Interviewer: The target is a helix-turn-helix domain protein from Salinibacter ruber: MITGPLVPGLLTFLPSPTETMNTDITESSGNVFRDLGFDGGEAESLRVRARLMAPLERFLRKQGITQAEAADGLDTTQARISALMNGKIQAFSIDALINMLDRAGLEVDVNVRPKNT

The starting nanobody, numbered sequentially, is: QVQLQESGGGLVQAGGSLRLSCAASGTTYGIFIAGWYRQAPGKEREFVATILSAGSTKYADSVKGRFTISRDNAKNTVYLQMNSLKPEDTAVYYCAVATLGDLNKLYWGQGTQVTVSS

Backbone model:
């Protein structure tokens, strides 16, 4: 299908929620924290932390190990692994997430661009 | 796929209270943010309240002090306690969540009607 939201004049007819009998889905503006009422640097910090946590959570799921085993492997506590798996983004600093990713053998690339790109 | 079921809406007199619930299922990923929006007839959908997994909250100015958002992680459920209701609060209320499974998607419930009579 090549008729995505890039077609002029069609953008106003994109379904934003409603066309199923189930839960509706919308694409985020690029920052769900802004979409749901956070702003400024707080929303951006939360977005960056979520982007670091998601691949770490996926990595741990693929290992098929217990939270206790994951805690040992990442040199942290089971309580911290539980917080990660439950999406408690505010419980983690960016530094902490980078250290955990490194211990998991995951490398982080950082790109910064103007917001209007 | 994430499924959201809202409940608790209804008709209430001004000054009364309602408690909305939003139960999430169909995902093993953590829900890192959840919130409530509302839409009155002929108006755009409006932010009401948001809660993060760790318990931090945000509220629209129009509901501060009257509405309280909370969550029960064991039940994977988000609540909105609405007190001191006003006719202006009349709207369809929608629950919204995002999960670590896809940071670019917001999932929305079907909505529950709240009607506040004077």
């Amino acid at each position: 299908m090549i008729t995505g939201p890039l077609v002029p004049g069609l953008l106003t007819f994109l379904p934003s929620p409603t066309e199923t009998m189930n839960t509706d889905i919308t694409e985020s503006s690029g920052n769900v924290f802004r979409d749901l009422g956070f702003d400024g640097g707080e929303a951006e910090s939360l977005r960056v932390r979520a982007r670091l946590m998601a691949p770490l959570e996926r990595f741990l799921r693929k290992q098929g190990i217990t939270q206790a085993e994951a805690a040992d492997g990442l040199d942290t506590t089971q309580a911290r692994i539980s917080a990660l798996m439950n999406g408690k983004i505010q419980a983690f600093s960016i530094d902490a997430l980078i250290n955990m990713l490194d211990r998991a053998g995951l490398e982080v690339d950082v790109n910064v661009r103007p917001k209007n790109t | 796929q994430v499924q959201l079921q809202e409940s608790g809406g209804g008709l209430v007199q001004a000054g009364g209270s309602l408690r909305l619930s939003c139960a999430a299922s169909g995902t093993t990923y953590g829900i890192f943010i959840a919130g409530w929006y509302r839409q009155a007839p002929g108006k755009e959908r409006e932010f009401v309240a948001t809660i993060l997994s760790a318990g931090s909250t945000k509220y629209a100015d129009s509901v501060k002090g009257r509405f309280t958002i909370s969550r029960d992680n064991a039940k994977n459920t988000v609540y909105l306690q609405m007190n001191s209701l006003k006719p202006e609060d009349t709207a369809v209320y929608y629950c919204a969540v995002a999960t670590l499974g896809d940071l670019n998607k917001l999932y929305w419930g079907q909505g529950t009607q709240v009607t506040v009579s004077s």

Designer: All structures and binding effects here are computed, not measured, and may be mistaken.

Interviewer: The first step is S53Q, in the nanobody's CDR2. What happens?

Designer: Predicted binding is about the same. Glutamine keeps serine's hydrogen bond to the backbone of target N86 and extends the packing from K88 to N86 and G87, to no clear benefit. The starting design remains the reference, our best so far.

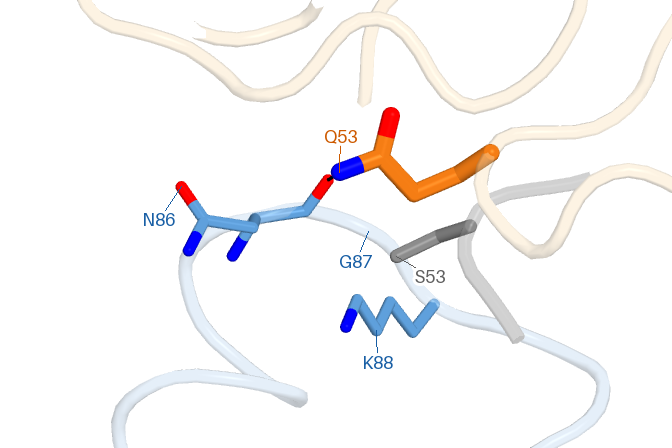
S53Q beside target N86, G87 and K88, with the old side chain gray, the new one orange and target residues blue. These views use one predicted model apiece and draw its polar contacts as dashes; some don't hold up in repeat predictions, and the text doesn't count them.

Interviewer: What about N104K with Y107H, in CDR3?

Designer: Predicted affinity falls. Lysine preserves the backbone hydrogen bond with target S28, while the smaller histidine keeps tyrosine's contact with target I25 but loses T23. Either substitution could be responsible, and neither is kept.

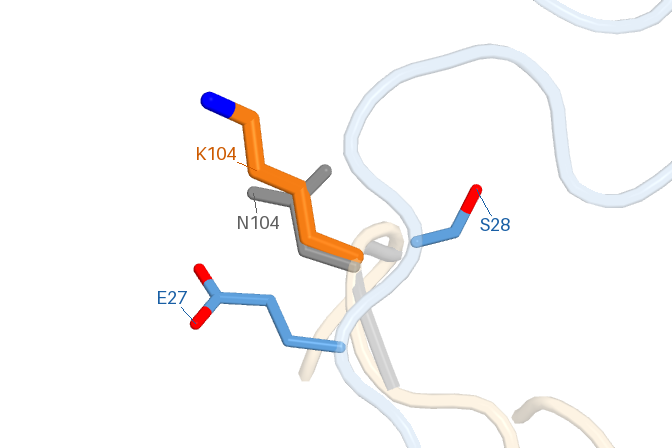
N104K with target E27 and S28.

Interviewer: And I33D, in CDR1?

Designer: It is predicted to be very harmful. Isoleucine nestles against target F33, L36 and F38; with aspartate, the complex cannot be modelled reliably. Burying a charge in that hydrophobic patch is probably too costly.

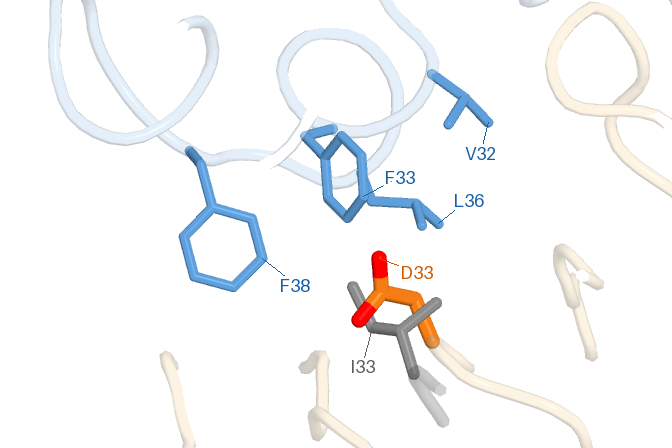
I33D with target V32, F33, L36 and F38.

Interviewer: How does S53Y fare together with L103P in CDR3?

Designer: This design is predicted to bind better and becomes the reference. Tyrosine hydrogen-bonds to target N86 and covers N86, G87 and K88. Proline sits where leucine did, against the target's helical A50, R51 and A54, and may stiffen the loop. Binder F32 also reaches target A50, though the backbone bonds to target T23 and S28 disappear. Neither substitution can take the credit alone.

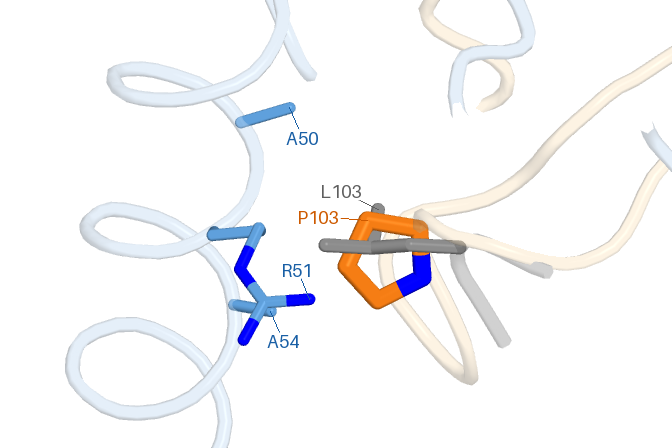
L103P with target A50, R51 and A54.

Interviewer: What does I33M do?

Designer: It is predicted to be harmless, but no improvement, so isoleucine stays. Methionine covers the same hydrophobic patch and adds target V32, which binder A98 stops touching. Staying nonpolar seems to be what counts.

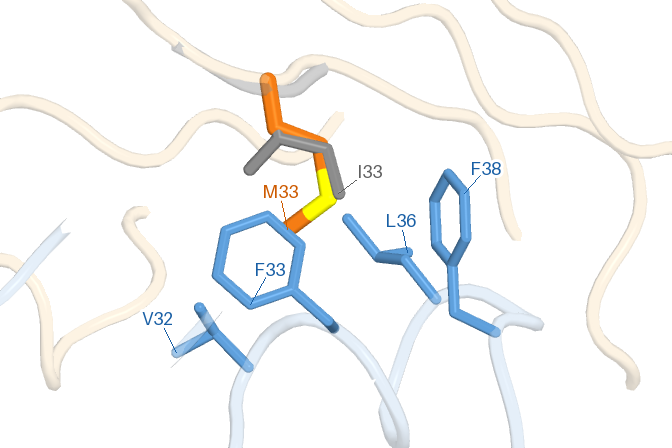
I33M with target V32, F33, L36 and F38, the old binder overlaid on the new pose.

Interviewer: And A54W with S56Q, in CDR2?

Designer: Predicted binding is weaker, so both are dropped. Tryptophan rests on target K88, as alanine did, and glutamine meets target F38 where serine only grazed Q90. Meanwhile, binder Y53 loses its hydrogen bond to target N86 and its packing on G87 and K88. The added bulk may displace it.

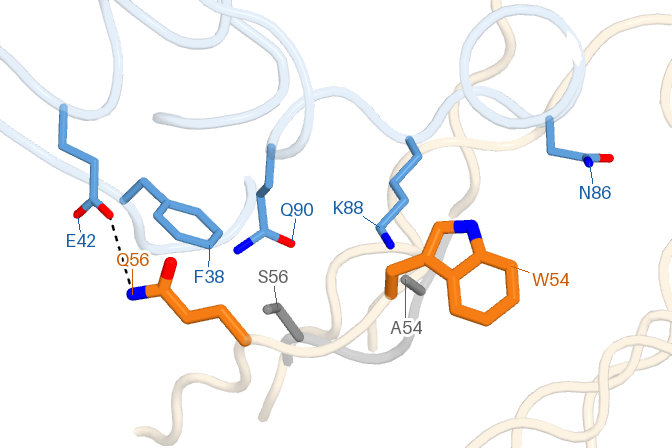
A54W and S56Q with target F38, E42, N86, K88 and Q90.

Interviewer: What comes of I31V, in CDR1?

Designer: Predicted affinity holds steady, and the reference stands. Both side chains merely brush target N86, so removing one carbon probably matters little.

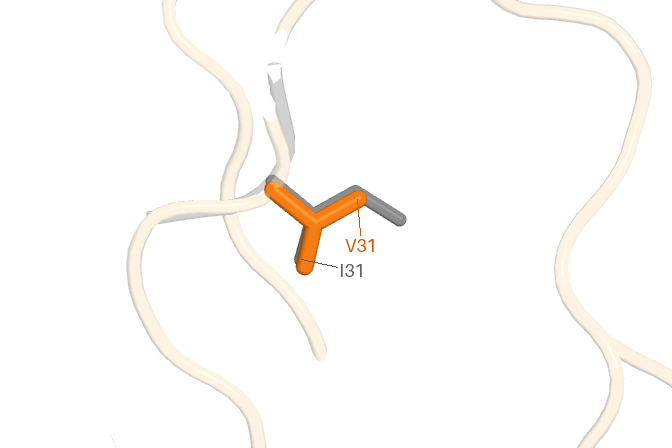
I31V, with no target residue near enough to draw.

Interviewer: How about A54Y?

Designer: It is computed to be unfavorable. Tyrosine contacts only target K88, like alanine, and binder Y53 again loses its hydrogen bond to target N86. With the tryptophan result, this suggests that a large ring here disturbs its neighbor.

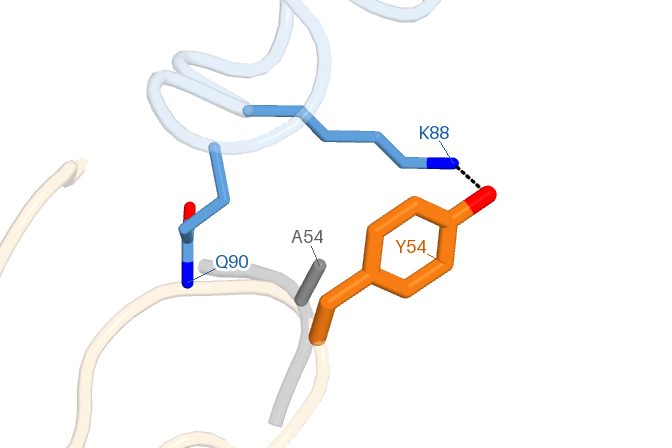
A54Y with target K88 and Q90, the old binder overlaid on the new pose.

Interviewer: What happens with T50Y in CDR2 plus P103D?

Designer: Predicted affinity falls sharply, and no trustworthy pose emerges. Threonine fitted against target L36 and F38, where tyrosine may be too big. Proline lay on target A50, R51 and A54, whose alanines offer a charge nothing. Either substitution might be to blame.

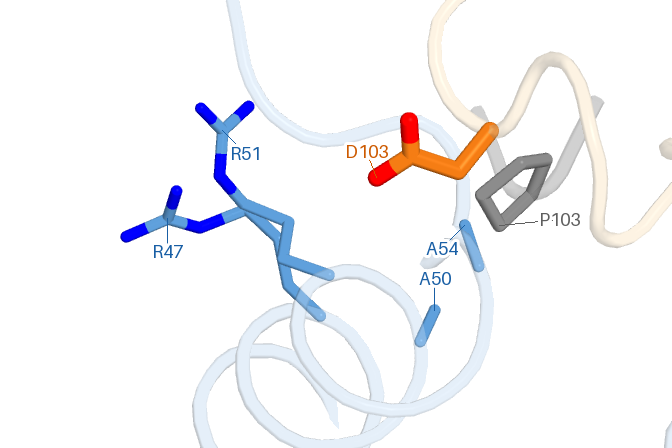
P103D with target R47, A50, R51 and A54.

Interviewer: And N104D?

Designer: Predicted binding is stronger, making this the reference. Asparagine hardly touched target G30, V32 and R51. Aspartate is nearly the same size, but its negative charge forms a salt bridge with R51, the likely source of the gain. The earlier lysine would have offered the opposite charge, though it was never tried alone.

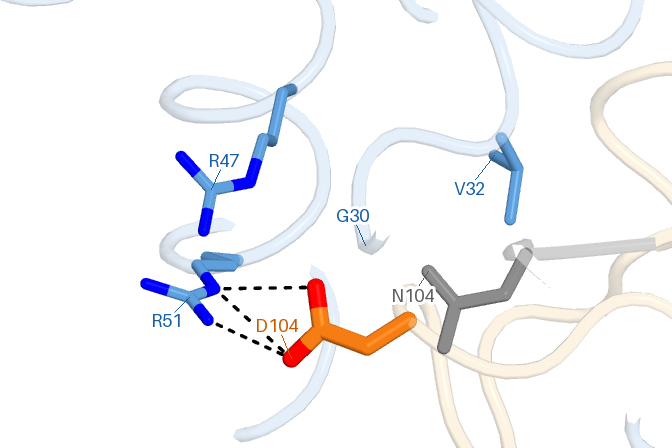
N104D with target G30, V32, R47 and R51.

Interviewer: Does Y29R, in CDR1, change anything?

Designer: Predicted affinity is essentially unchanged, so it is not kept. Tyrosine lay against target E57 and R61. Arginine forms a salt bridge with E57 but brings its positive charge near target R58 and R61, so attraction and repulsion may cancel.

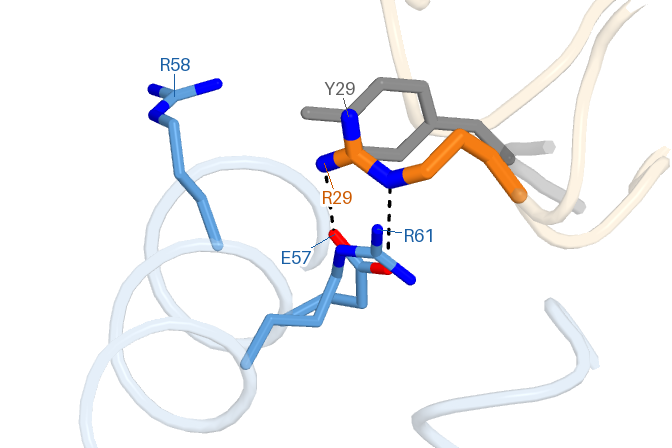
Y29R with target E57, R58 and R61.

Interviewer: What about L106A, in CDR3?

Designer: The design is predicted to bind much worse. Leucine packs against target V32, D35 and L36, whereas alanine scarcely reaches V32. That presumably leaves a hydrophobic gap unfilled.

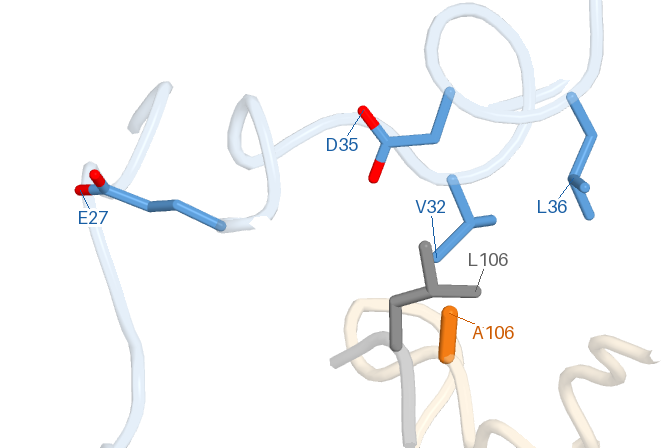
L106A with target E27, V32, D35 and L36.

Interviewer: And L106V?

Designer: It is computed to be unfavorable, though less so than alanine. Valine retains target V32 but misses D35 and L36, and the binder shifts position. It appears too short to replace leucine.

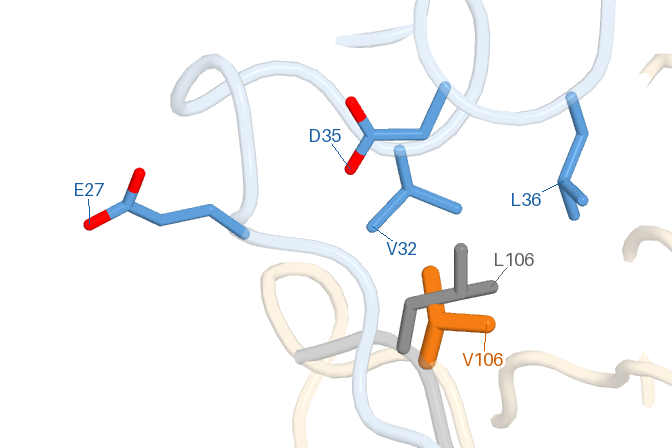
L106V with target E27, V32, D35 and L36.

Interviewer: How does L100V, also in CDR3, turn out?

Designer: Predicted binding barely moves, and leucine stays. Valine keeps target A54 and E57 but loses G87. Elsewhere, binder F32 trades target V32 for M53, binder L52 gains target I89, and hydrogen bonds to target R61 and N86 vanish. These changes may offset one another.

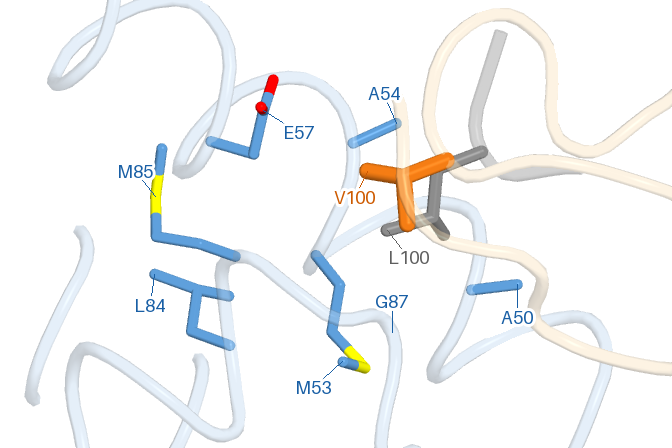
L100V with target A50, M53, A54, E57, L84, M85 and G87.

Interviewer: What about A34T in CDR1 with K58R in CDR2?

Designer: The pair is predicted to be helpful and joins the reference. Threonine, like alanine, only skims target L36. Arginine keeps lysine's packing on target F38 and restores a salt bridge with E42 that lysine made in the starting design but had since lost. Binder L100 also gains target M53. The bridge is a plausible cause, but this step cannot separate the substitutions.

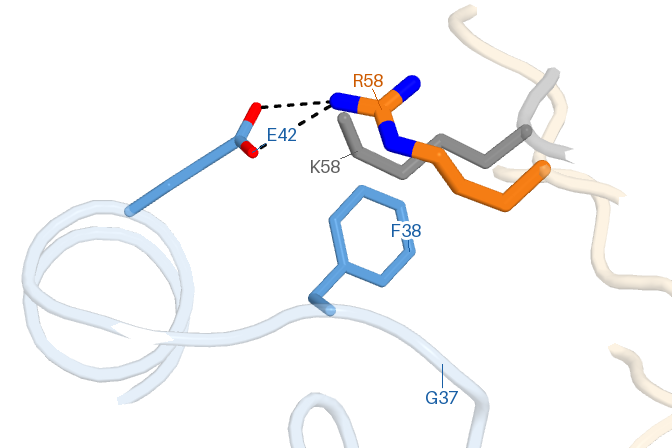
K58R with target G37, F38 and E42.

Interviewer: And I33L with G35R, in CDR1?

Designer: Predicted binding is far weaker, with no dependable model of the complex. Isoleucine sat on target F33, L36 and F38, and glycine lay just within reach of L36. Since methionine was tolerated at binder position 33, I suspect the bulky, charged arginine, but leucine is not cleared.

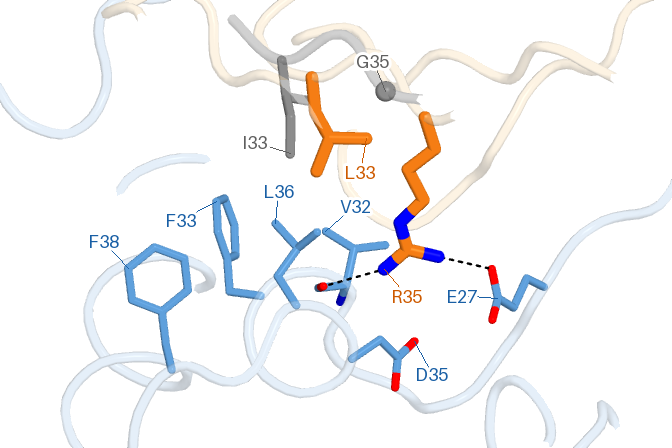
I33L and G35R with target E27, V32, F33, D35, L36 and F38.

Interviewer: What does Y29S do?

Designer: Predicted affinity rises, and this becomes the reference. Serine exchanges tyrosine's packing on target E57 and R61 for a hydrogen bond to E57, and the backbone of binder G30 bonds to E57 too. Binder T28 loses one hydrogen bond to target R61, and binder G101 loses its bond to target R58. A small, neutral donor may let the loop engage the glutamate without arginine's repulsion.

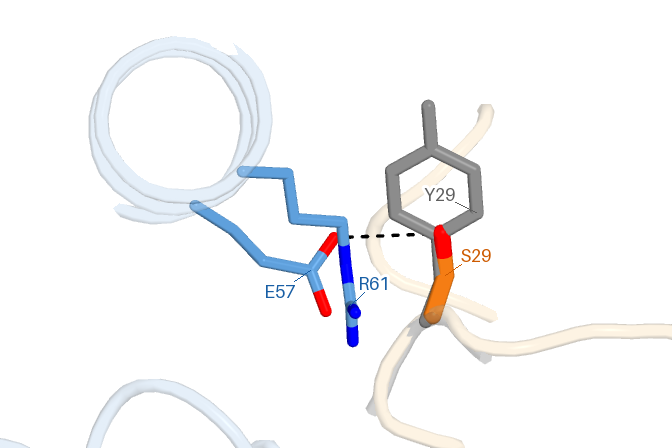
Y29S with target E57 and R61, the old binder overlaid on the new pose.

Interviewer: And L106I?

Designer: It is predicted to be harmful. Isoleucine keeps target V32 and D35 but misses L36. Backbone hydrogen bonds form with target T26 and S28, yet binder F32 and P103 lose target A50, and P103 loses R51 as well. All three replacements give up L36, so leucine's shape seems to matter as well as its size.

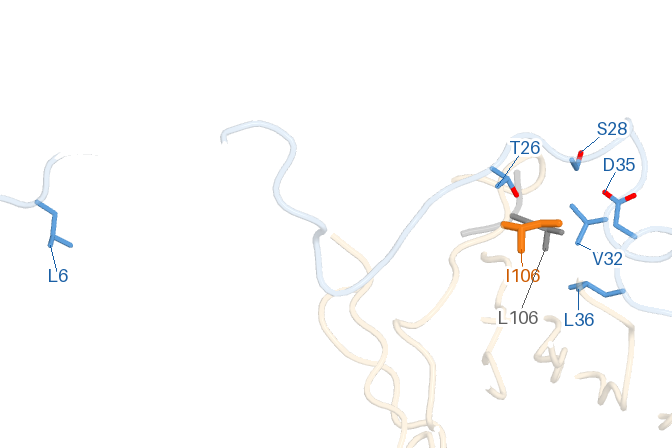
L106I with target L6, T26, S28, V32, D35 and L36.

Interviewer: Which design comes out best overall?

Designer: The one carrying Y29S, A34T, S53Y, K58R, L103P and N104D. It is predicted to bind far better than the start, with a confidently modelled interface: QVQLQESGGGLVQAGGSLRLSCAASGTTSGIFITGWYRQAPGKEREFVATILYAGSTRYADSVKGRFTISRDNAKNTVYLQMNSLKPEDTAVYYCAVATLGDPDKLYWGQGTQVTVSS

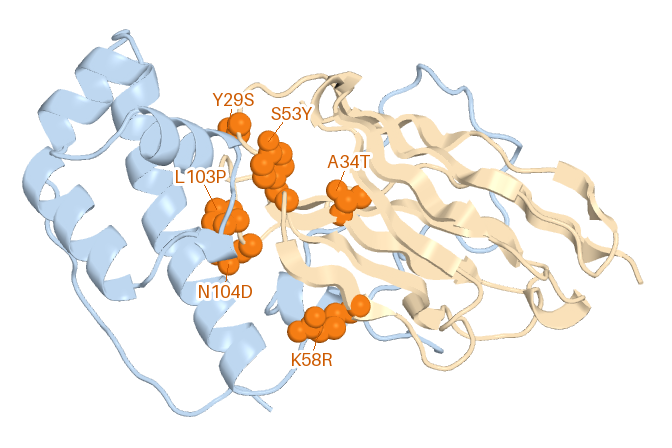
The final complex, with the target pale blue, the binder pale orange and side chains differing from the start as orange spheres.

Interviewer: So what does this target want from a binder?

Designer: The predictions favor close-fitting nonpolar side chains over target V32, F33, L36 and F38. Binder F32, I33, L52 and L106 provide them, with Y37, F47 and T50 around target L36. Binder position 33 accepts methionine, while 106 prefers leucine to every alternative tried. Binder L100 and P103 cover the target helix around A54, and Y53 lies over target N86 to K88.

Around that core, they favor matched polar partners: aspartate at binder 104 for target R51, serine at 29 for target E57, and probably arginine at 58 for target E42. They disfavor a charge at binder 33, a shorter side chain at 106 and large rings at 54. Bulk at binder 35 or 50 and a charge at 103 are also suspect, although each was tried only in a pair.